# Side-chain swaps in a minibinder against gamma-glutamylaminecyclotransferase

The target is gamma-glutamylaminecyclotransferase.

Target sequence: MAHVFVYGTLKRGQPNHKVMLDGAHGSAVFRGRGRTAEPYPLVIAGEYNIPRLLQLPGRGRCVAGEIYEVDEKMLRFLDDFEGCPDLYQRTAVRVRVLEWEGGARPGDSLRCFVYSTATYAPEWVHLPYHDSYDSEGAHGLRYHPREAR

Starting binder sequence: QLSAAEQFIEANRPKRDEMRAYIAEARKAAGGPISAEALKKYFDKQGLDGEAPMKRLLDLQERFAQ

Backbone model:
């Protein structure tokens, strides 16, 4: 079992959340909410308005997201789903726990896997930095699912 | 039975594997993940057109990213 922090389209109420719920992919159990302990750039980038966490720790904002406990099967699926390691990379980050359910809180922070990218277009570092993602948010950048591309 | 997400992943796996092999030397030289800009510089230093591999990698990101 491992902890995965999701900040984008996999969150509850976001376009790809159903991917976390499908038992064919493995097991993912919601555990809580948190923010990255360090700042990162969270940008909405590209012609399909995809939320991307850039591997530039110390820049941007502390990013809000959800913590899931996943089995090995789900972790392998998410690696494939995120195009690891070529497109996104699975790294470990500290997450400050803001809300926890399903048992004893693990403390004030937790190391979680996160999918972020070092493989980003140079111009993305100049896009607006968000502290949270909502596909229907005030930014007005409508997410385009893969089947619509 | 494969889910829609699994079907997409499997259909595009050959392109991802081809790209991975294409940039393998650059990744080895970097000792880890490589930025699109660093990939361009890797090929430029060898007297090759680094713009093409950079664009290829970014195009795959747009195609496959969630």

All structures and outcomes here are computed predictions, with no binding measurements behind them.

## Ala5Tyr + Glu6Leu

Ala5Tyr + Glu6Leu is computed to be unfavorable against the starting design, which remains the reference. In the binder's first helix, Tyr5 keeps alanine's contacts with target Phe77 and Phe81 and also reaches Arg146. Leu6 stays against target Phe77 but leaves His25, and binder Arg13 loses its salt bridge to target Asp80. These losses may outweigh the ring's added reach.

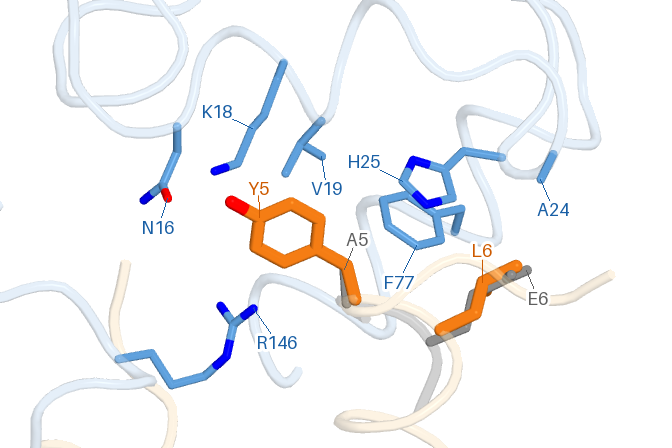
Ala5Tyr + Glu6Leu, with old side chains in gray, new ones in orange and target residues, including His25, Phe77 and Arg146, in blue. These views use one predicted model apiece and draw its polar contacts as dashes; the text follows the consensus of the predictions, so the two can differ.

## Arg20Lys + Pro33Gly

The variant Arg20Lys + Pro33Gly is also computed to be unfavorable. In the reference, first-helix Arg20 forms a salt bridge with target Asp86 and a hydrogen bond to the Cys84 backbone, while the binder's loop residue Pro33 rests against target Gln89. The variant cannot be placed reliably on the target, so its contacts offer no explanation.

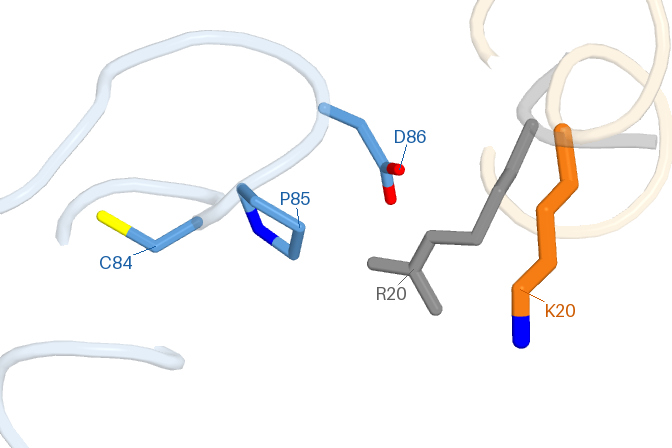
Arg20Lys beside target Cys84, Pro85 and Asp86.

## Pro33Lys

On its own, Pro33Lys is computed to be unfavorable. Lysine finds no stable partner in place of target Gln89, and the backbone of neighboring binder Ile34 loses its hydrogen bond to target Thr119. New contacts form elsewhere, but proline's rigidity may hold this loop in a more useful shape.

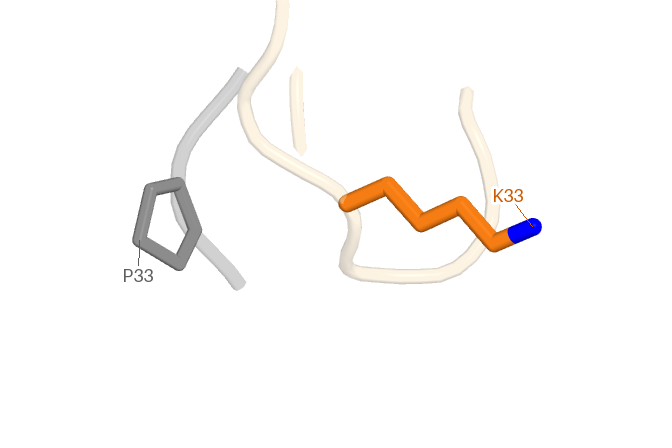
Pro33Lys, with the old binder laid onto the new pose and no target residue near enough to draw.

## Glu6Gln + Gln66Asn

Glu6Gln + Gln66Asn is computed to be favorable and becomes the reference. Binder Gln6 retains target His25 and Phe77 and adds a hydrogen bond to the Ala24 backbone. At the binder's C-terminus, the shorter Asn66 keeps a backbone hydrogen bond to target Thr9 but gives up those to Phe81, Tyr143 and Arg146. A close approach of like charges, binder Glu10 and target Asp80, also disappears. Either swap could account for the gain.

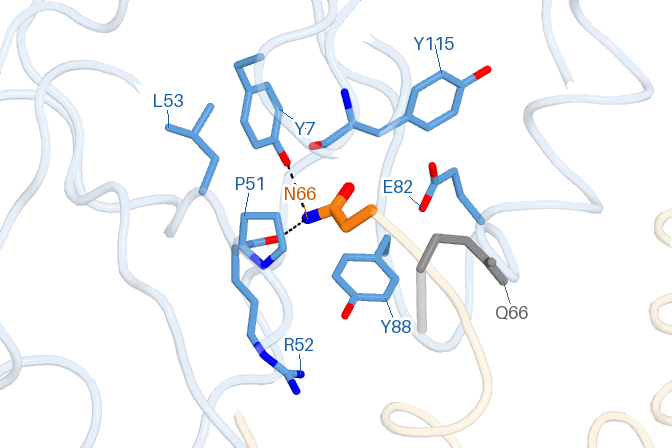
Gln66Asn among target residues including Tyr7, Pro51, Glu82 and Tyr88.

## Ser3Thr + Leu58Tyr

Computed to be favorable, Ser3Thr + Leu58Tyr is carried forward as the new reference. Near the binder's N-terminus, Thr3 hydrogen-bonds to target His25 as serine does. In the third helix, Tyr58 lies against target Tyr120 as well as leucine's partner, Ala121. The broader ring is a plausible contributor, though it is not tested alone, and binder Arg16 also gains a salt bridge to target Asp80.

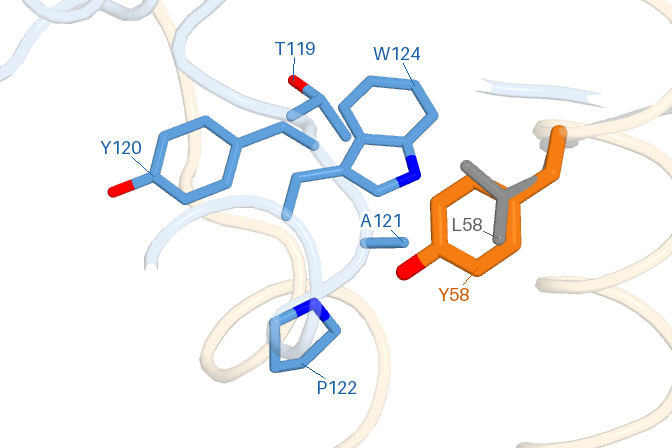
Leu58Tyr with target Tyr120, Ala121, Pro122 and Trp124.

## Leu57Tyr

Leu57Tyr is computed to be roughly neutral, so the reference stands. This third-helix tyrosine keeps leucine's contacts with target Leu87 and Thr119 and adds hydrogen bonds to the Asp86 and Leu87 backbones. Losses elsewhere may cancel the benefit: binder Arg27, Pro33 and Gln61 no longer pack against target Pro85, Gln89 and Leu87, respectively.

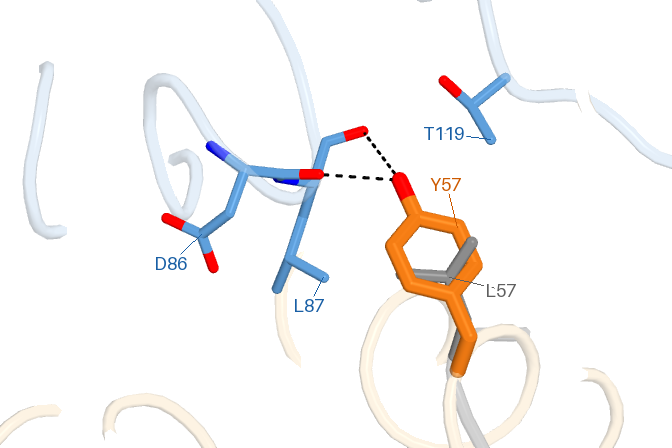
Leu57Tyr beside target Asp86, Leu87 and Thr119.

## Arg16Gln + Phe64Leu

The computed effect of Arg16Gln + Phe64Leu is about neutral, and neither swap is kept. In the first helix, Gln16 touches target Leu87 but lacks arginine's salt bridge to Asp80 and hydrogen bond to the Cys84 backbone. In the binder's tail, Leu64 keeps target Leu87, leaves Glu82 and Gly83, and bonds through its backbone to Arg146. Binder Arg20 picks up the bond to target Cys84, which may compensate.

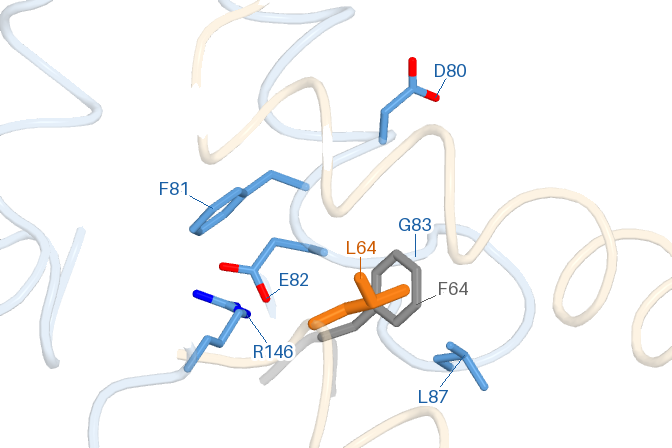
Phe64Leu near target Glu82, Gly83, Leu87 and Arg146.

## Arg63Tyr

Arg63Tyr is likewise computed to be about neutral and is not adopted. At the end of the third helix, a backbone hydrogen bond to target Arg146 gives way to glancing contact with Arg146 and Arg149. Since the binder's arginine interacts through its main chain, its side chain may matter little.

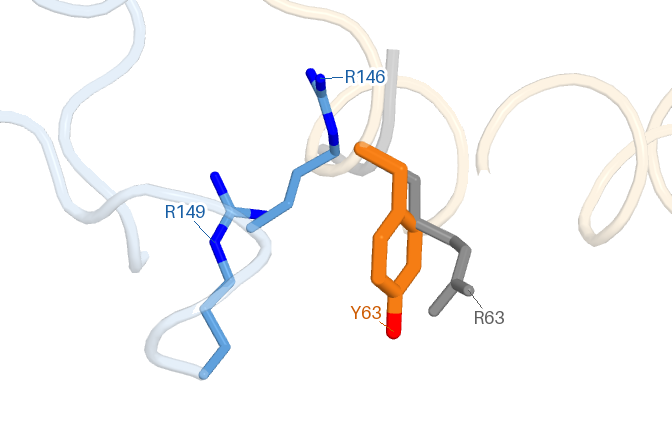
Arg63Tyr with target Arg146 and Arg149.

## Gln6Met + Tyr58Gln

Together, Gln6Met + Tyr58Gln are computed to be unfavorable. Binder Met6 meets the same target residues as glutamine, His25 and Phe77. Binder Gln58, however, loses target Tyr120 and only grazes Ala121. Removing the ring is the likelier cause, although the pairing leaves this unproven.

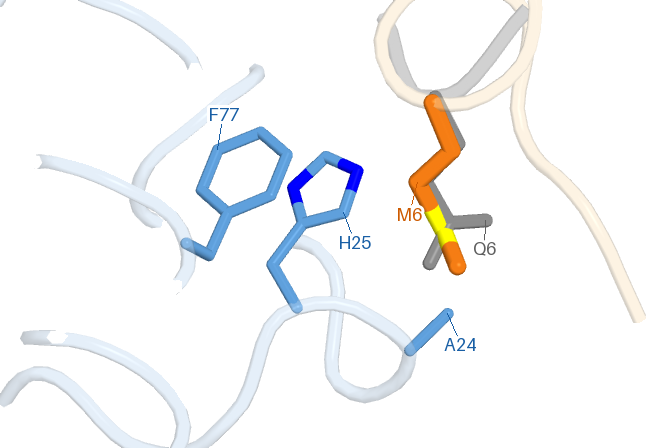
Gln6Met beside target Ala24, His25 and Phe77.

## Phe8Tyr + Asn66Asp

Phe8Tyr + Asn66Asp is computed to be unfavorable. Either ring at first-helix position 8 leans on target Arg146. Binder Asn66 sits only loosely against the target in this reference, whereas Asp66 contacts target Phe81 and bonds through its backbone to Thr9. It also brings a negative charge close to target Glu82, and that repulsion may outweigh the gains.

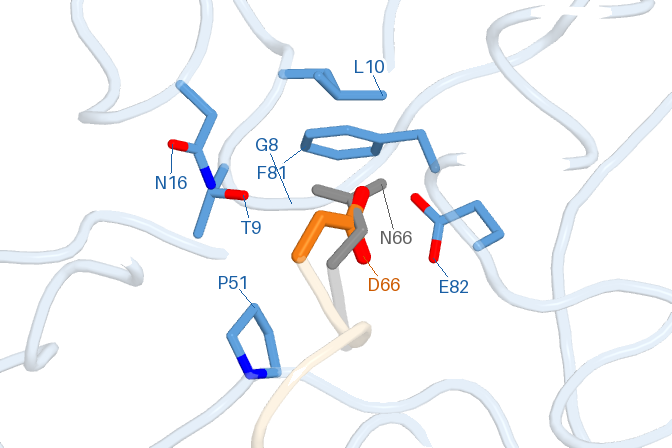
Asn66Asp among target residues including Thr9, Phe81 and Glu82.

## Glu62Asp

The single swap Glu62Asp is computed to be favorable and gives the new reference. In the third helix, aspartate preserves the salt bridge to target Arg52, the contact with Tyr48 and the backbone hydrogen bond to Arg149, shedding only Gly46. The shorter side chain may deliver the same charge with less crowding or flexibility, but no new contact explains the gain.

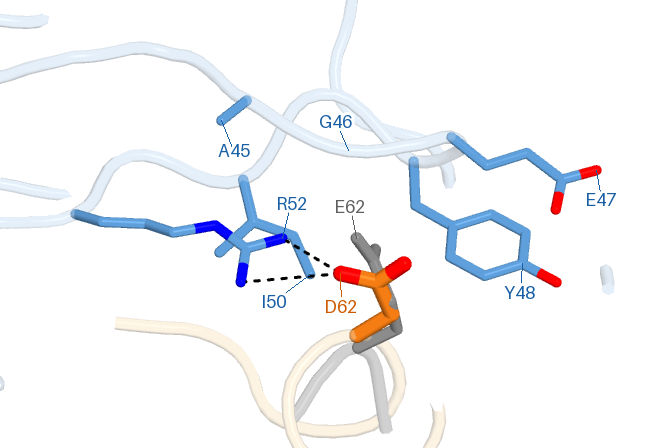
Glu62Asp with target Gly46, Glu47, Tyr48 and Arg52.

## Ile9Phe + Ile34Trp

Ile9Phe + Ile34Trp is computed to be strongly unfavorable. First-helix Phe9 keeps target Phe77 and Phe81 but loses Asp80, while the loop's Trp34 preserves the backbone bond to target Thr119. Binder Arg13 loses its salt bridge to target Asp80, and binder Gln6 leaves target His25. This pattern suggests that a ring at position 9 unseats the first helix, though tryptophan may contribute.

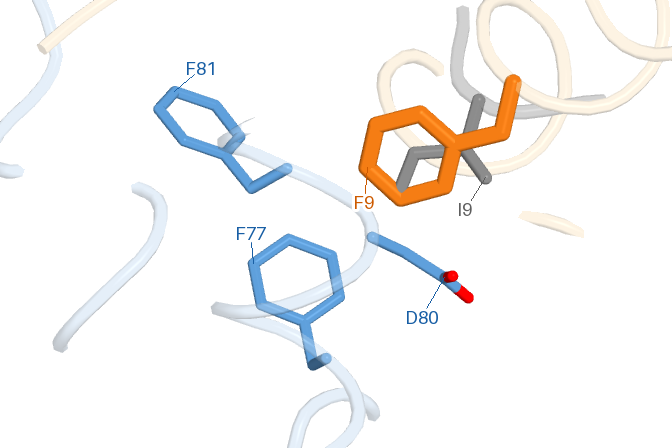
Ile9Phe beside target Phe77, Asp80 and Phe81.

## Ile34Val + Leu39Val

Trimming side chains with Ile34Val + Leu39Val is computed to be unfavorable. Binder Val34 retains the backbone bond to target Thr119, while second-helix Val39 loses leucine's faint touch on that residue. Binder Arg20 also packs less against target Asp86. These small changes explain little, and poorer packing within the binder is one possibility.

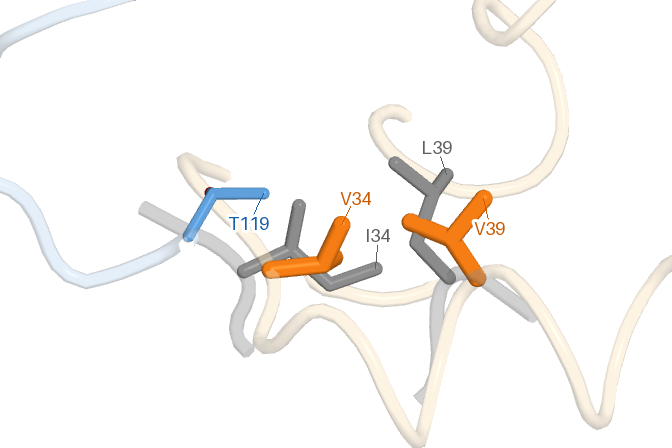
Ile34Val + Leu39Val near target Thr119.

## Ser35Glu + Tyr58Phe

For Ser35Glu + Tyr58Phe, the computed outcome is unfavorable. In the binder's loop, Ser35 brushes target Ala118 and Thr119, and Glu35 only Ala118. Binder Phe58 still meets target Tyr120 and Ala121, but neighboring Leu57 loses target Thr119. The missing hydroxyl or the added charge could be responsible, and the contacts do not distinguish them.

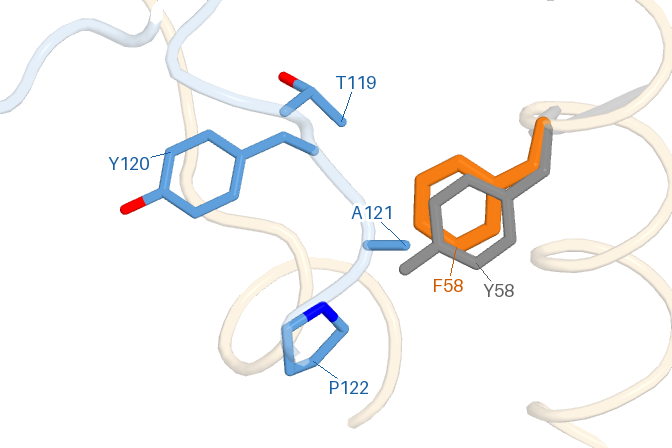
Tyr58Phe with target Thr119, Tyr120, Ala121 and Pro122.

## Ile9Thr + Asn66Leu

The variant Ile9Thr + Asn66Leu is computed to be unfavorable by a wide margin. The binder's smaller, polar Thr9 keeps target Asp80 but loses Phe77 and Phe81. Binder Leu66 makes backbone hydrogen bonds to target Thr9, Asn16 and Tyr143, yet forfeits asparagine's contacts with Tyr7 and Tyr88 and its bond to the Pro51 backbone. Each swap plausibly mismatches its site, one removing hydrophobic surface and the other a hydrogen-bonding amide.

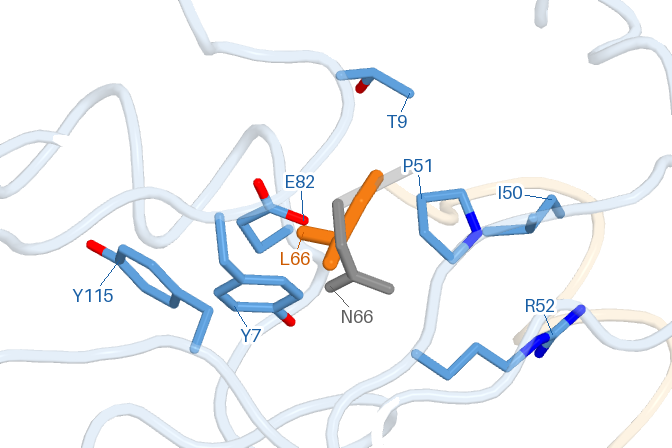
Asn66Leu among target residues including Tyr7, Thr9, Pro51 and Glu82.

## Leu57Tyr + Ala65Ser

Leu57Tyr + Ala65Ser is computed to be essentially neutral, leaving the reference unchanged. Binder Tyr57 again bonds to the backbones of target Asp86 and Leu87. In the tail, where alanine simply touches target Tyr143, Ser65 hydrogen-bonds to target Asn16, Tyr143 and Arg146. Meanwhile, binder Pro33 loses target Gln89, and binder Asp62 nears the like charge of target Glu47. These changes, and the cost of stripping water from hydroxyls, may offset the new bonds.

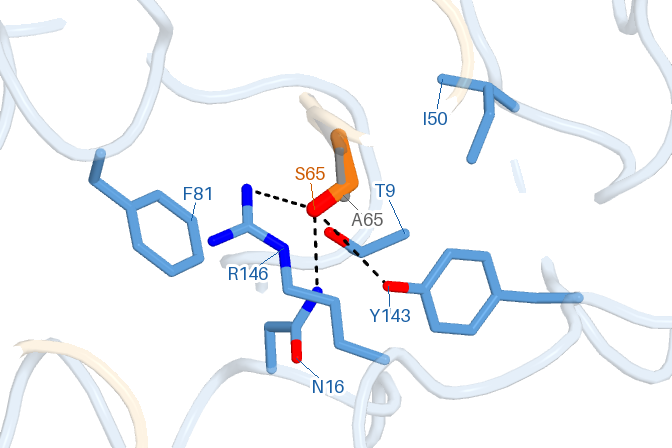
Ala65Ser with target Asn16, Ile50, Tyr143 and Arg146.

## Arg16Phe + Asp62Val

A strongly unfavorable outcome is computed for Arg16Phe + Asp62Val. Binder Phe16 stays against target Gly83 and Leu87 but cannot reproduce the salt bridges to Asp80 and Asp86 or the bond to Cys84. Binder Val62 similarly keeps target Tyr48 while losing the Arg52 salt bridge. Because the earlier Gln16 variant tolerates losing arginine, the charge at position 62 may matter more, although neither swap is isolated.

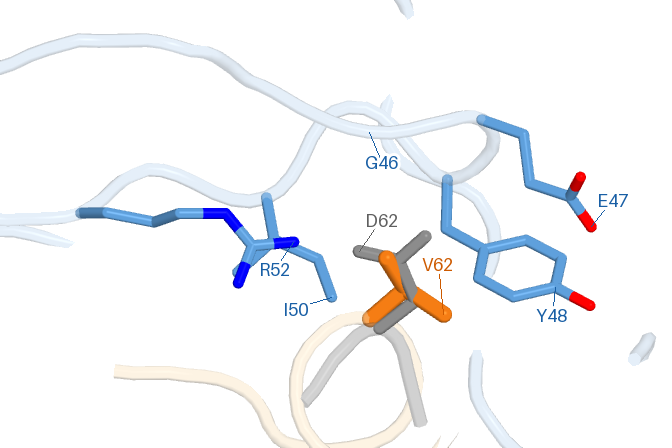
Asp62Val beside target Glu47, Tyr48 and Arg52.

## Ala5Val + Tyr58Met

Ala5Val + Tyr58Met is computed to be highly unfavorable. In the reference, binder Ala5 sits against target Phe77 and Phe81, and binder Tyr58 against target Tyr120 and Ala121. Valine suits helices less well than alanine, and methionine lacks a ring, but with no trustworthy model of this complex, both explanations are speculative.

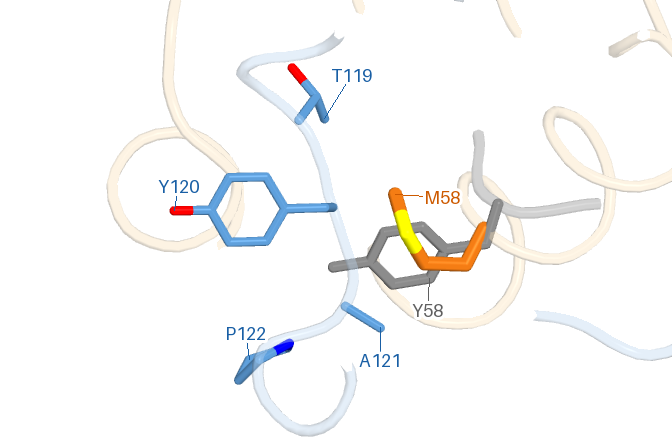
Tyr58Met with target Thr119, Tyr120, Ala121 and Pro122.

## Phe64Trp

Enlarging the ring with Phe64Trp is computed to be unfavorable. Tryptophan retains the tail's contacts with target Phe81, Glu82, Gly83 and Leu87 and adds hydrogen bonds to the Asp80 and Phe81 backbones. Binder Arg16 loses touch with target Leu87, which hints at crowding, but the contacts do not clearly explain the result.

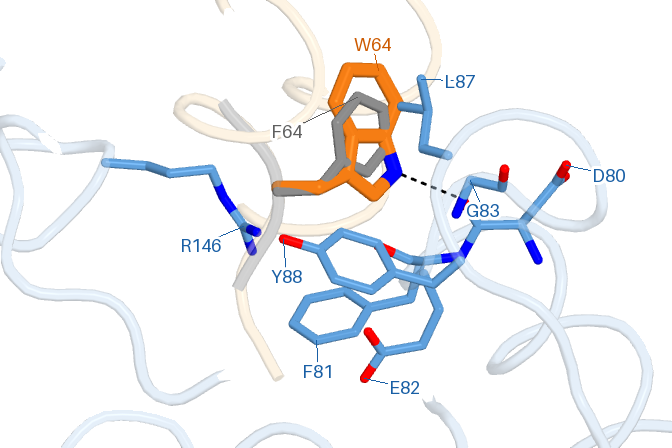
Phe64Trp among target residues including Asp80, Phe81, Gly83 and Leu87.

## Ser3Thr + Glu6Gln + Leu58Tyr + Glu62Asp + Gln66Asn

The best design overall is the reference established by Glu62Asp, which carries all of these swaps. It is computed to be far more favorable than the start, and its interface is predicted with confidence.

Final binder sequence: QLTAAQQFIEANRPKRDEMRAYIAEARKAAGGPISAEALKKYFDKQGLDGEAPMKRLYDLQDRFAN

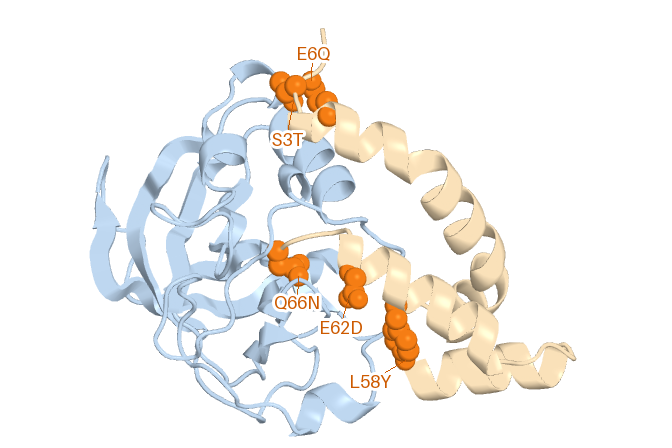
The final complex, with the target in pale blue, the binder in pale orange and side chains that differ from the start as orange spheres.

Along the binder's first helix, the predictions favor compact hydrophobic side chains, Ala5 and Ile9, against target Phe77 and Phe81, with uncharged polar Thr3 and Gln6 beside target His25. Binder Arg13, Arg16 and Arg20 complement the target's acidic Asp80 and Asp86, though Arg16 is replaceable in one variant. In the following loop, Pro33 is preferred, perhaps because it positions the Ile34 backbone for target Thr119.

In the third helix and tail, they favor tyrosine at 58 against target Tyr120 and Ala121, a short acid at 62 facing target Arg52, and a small neutral amide at 66 near target Pro51. Only the benefit of Asp62 is shown in isolation. Binder Gln61, never varied, supplies hydrogen bonds to target Leu87, Thr117 and Thr119, and binder Phe64 covers target Phe81 and Leu87.

The predictions disfavor lysine at binder position 33 and tryptophan at 64. On the less certain evidence of paired swaps, they also argue against an aromatic or polar residue at 9, replacing tyrosine at 58, removing the charge at 62, and an acid or leucine at 66. Extra hydrogen bonds from positions 57 and 65 bring no net predicted gain, so preserving fit and charge pairing appears more useful than adding polar contacts.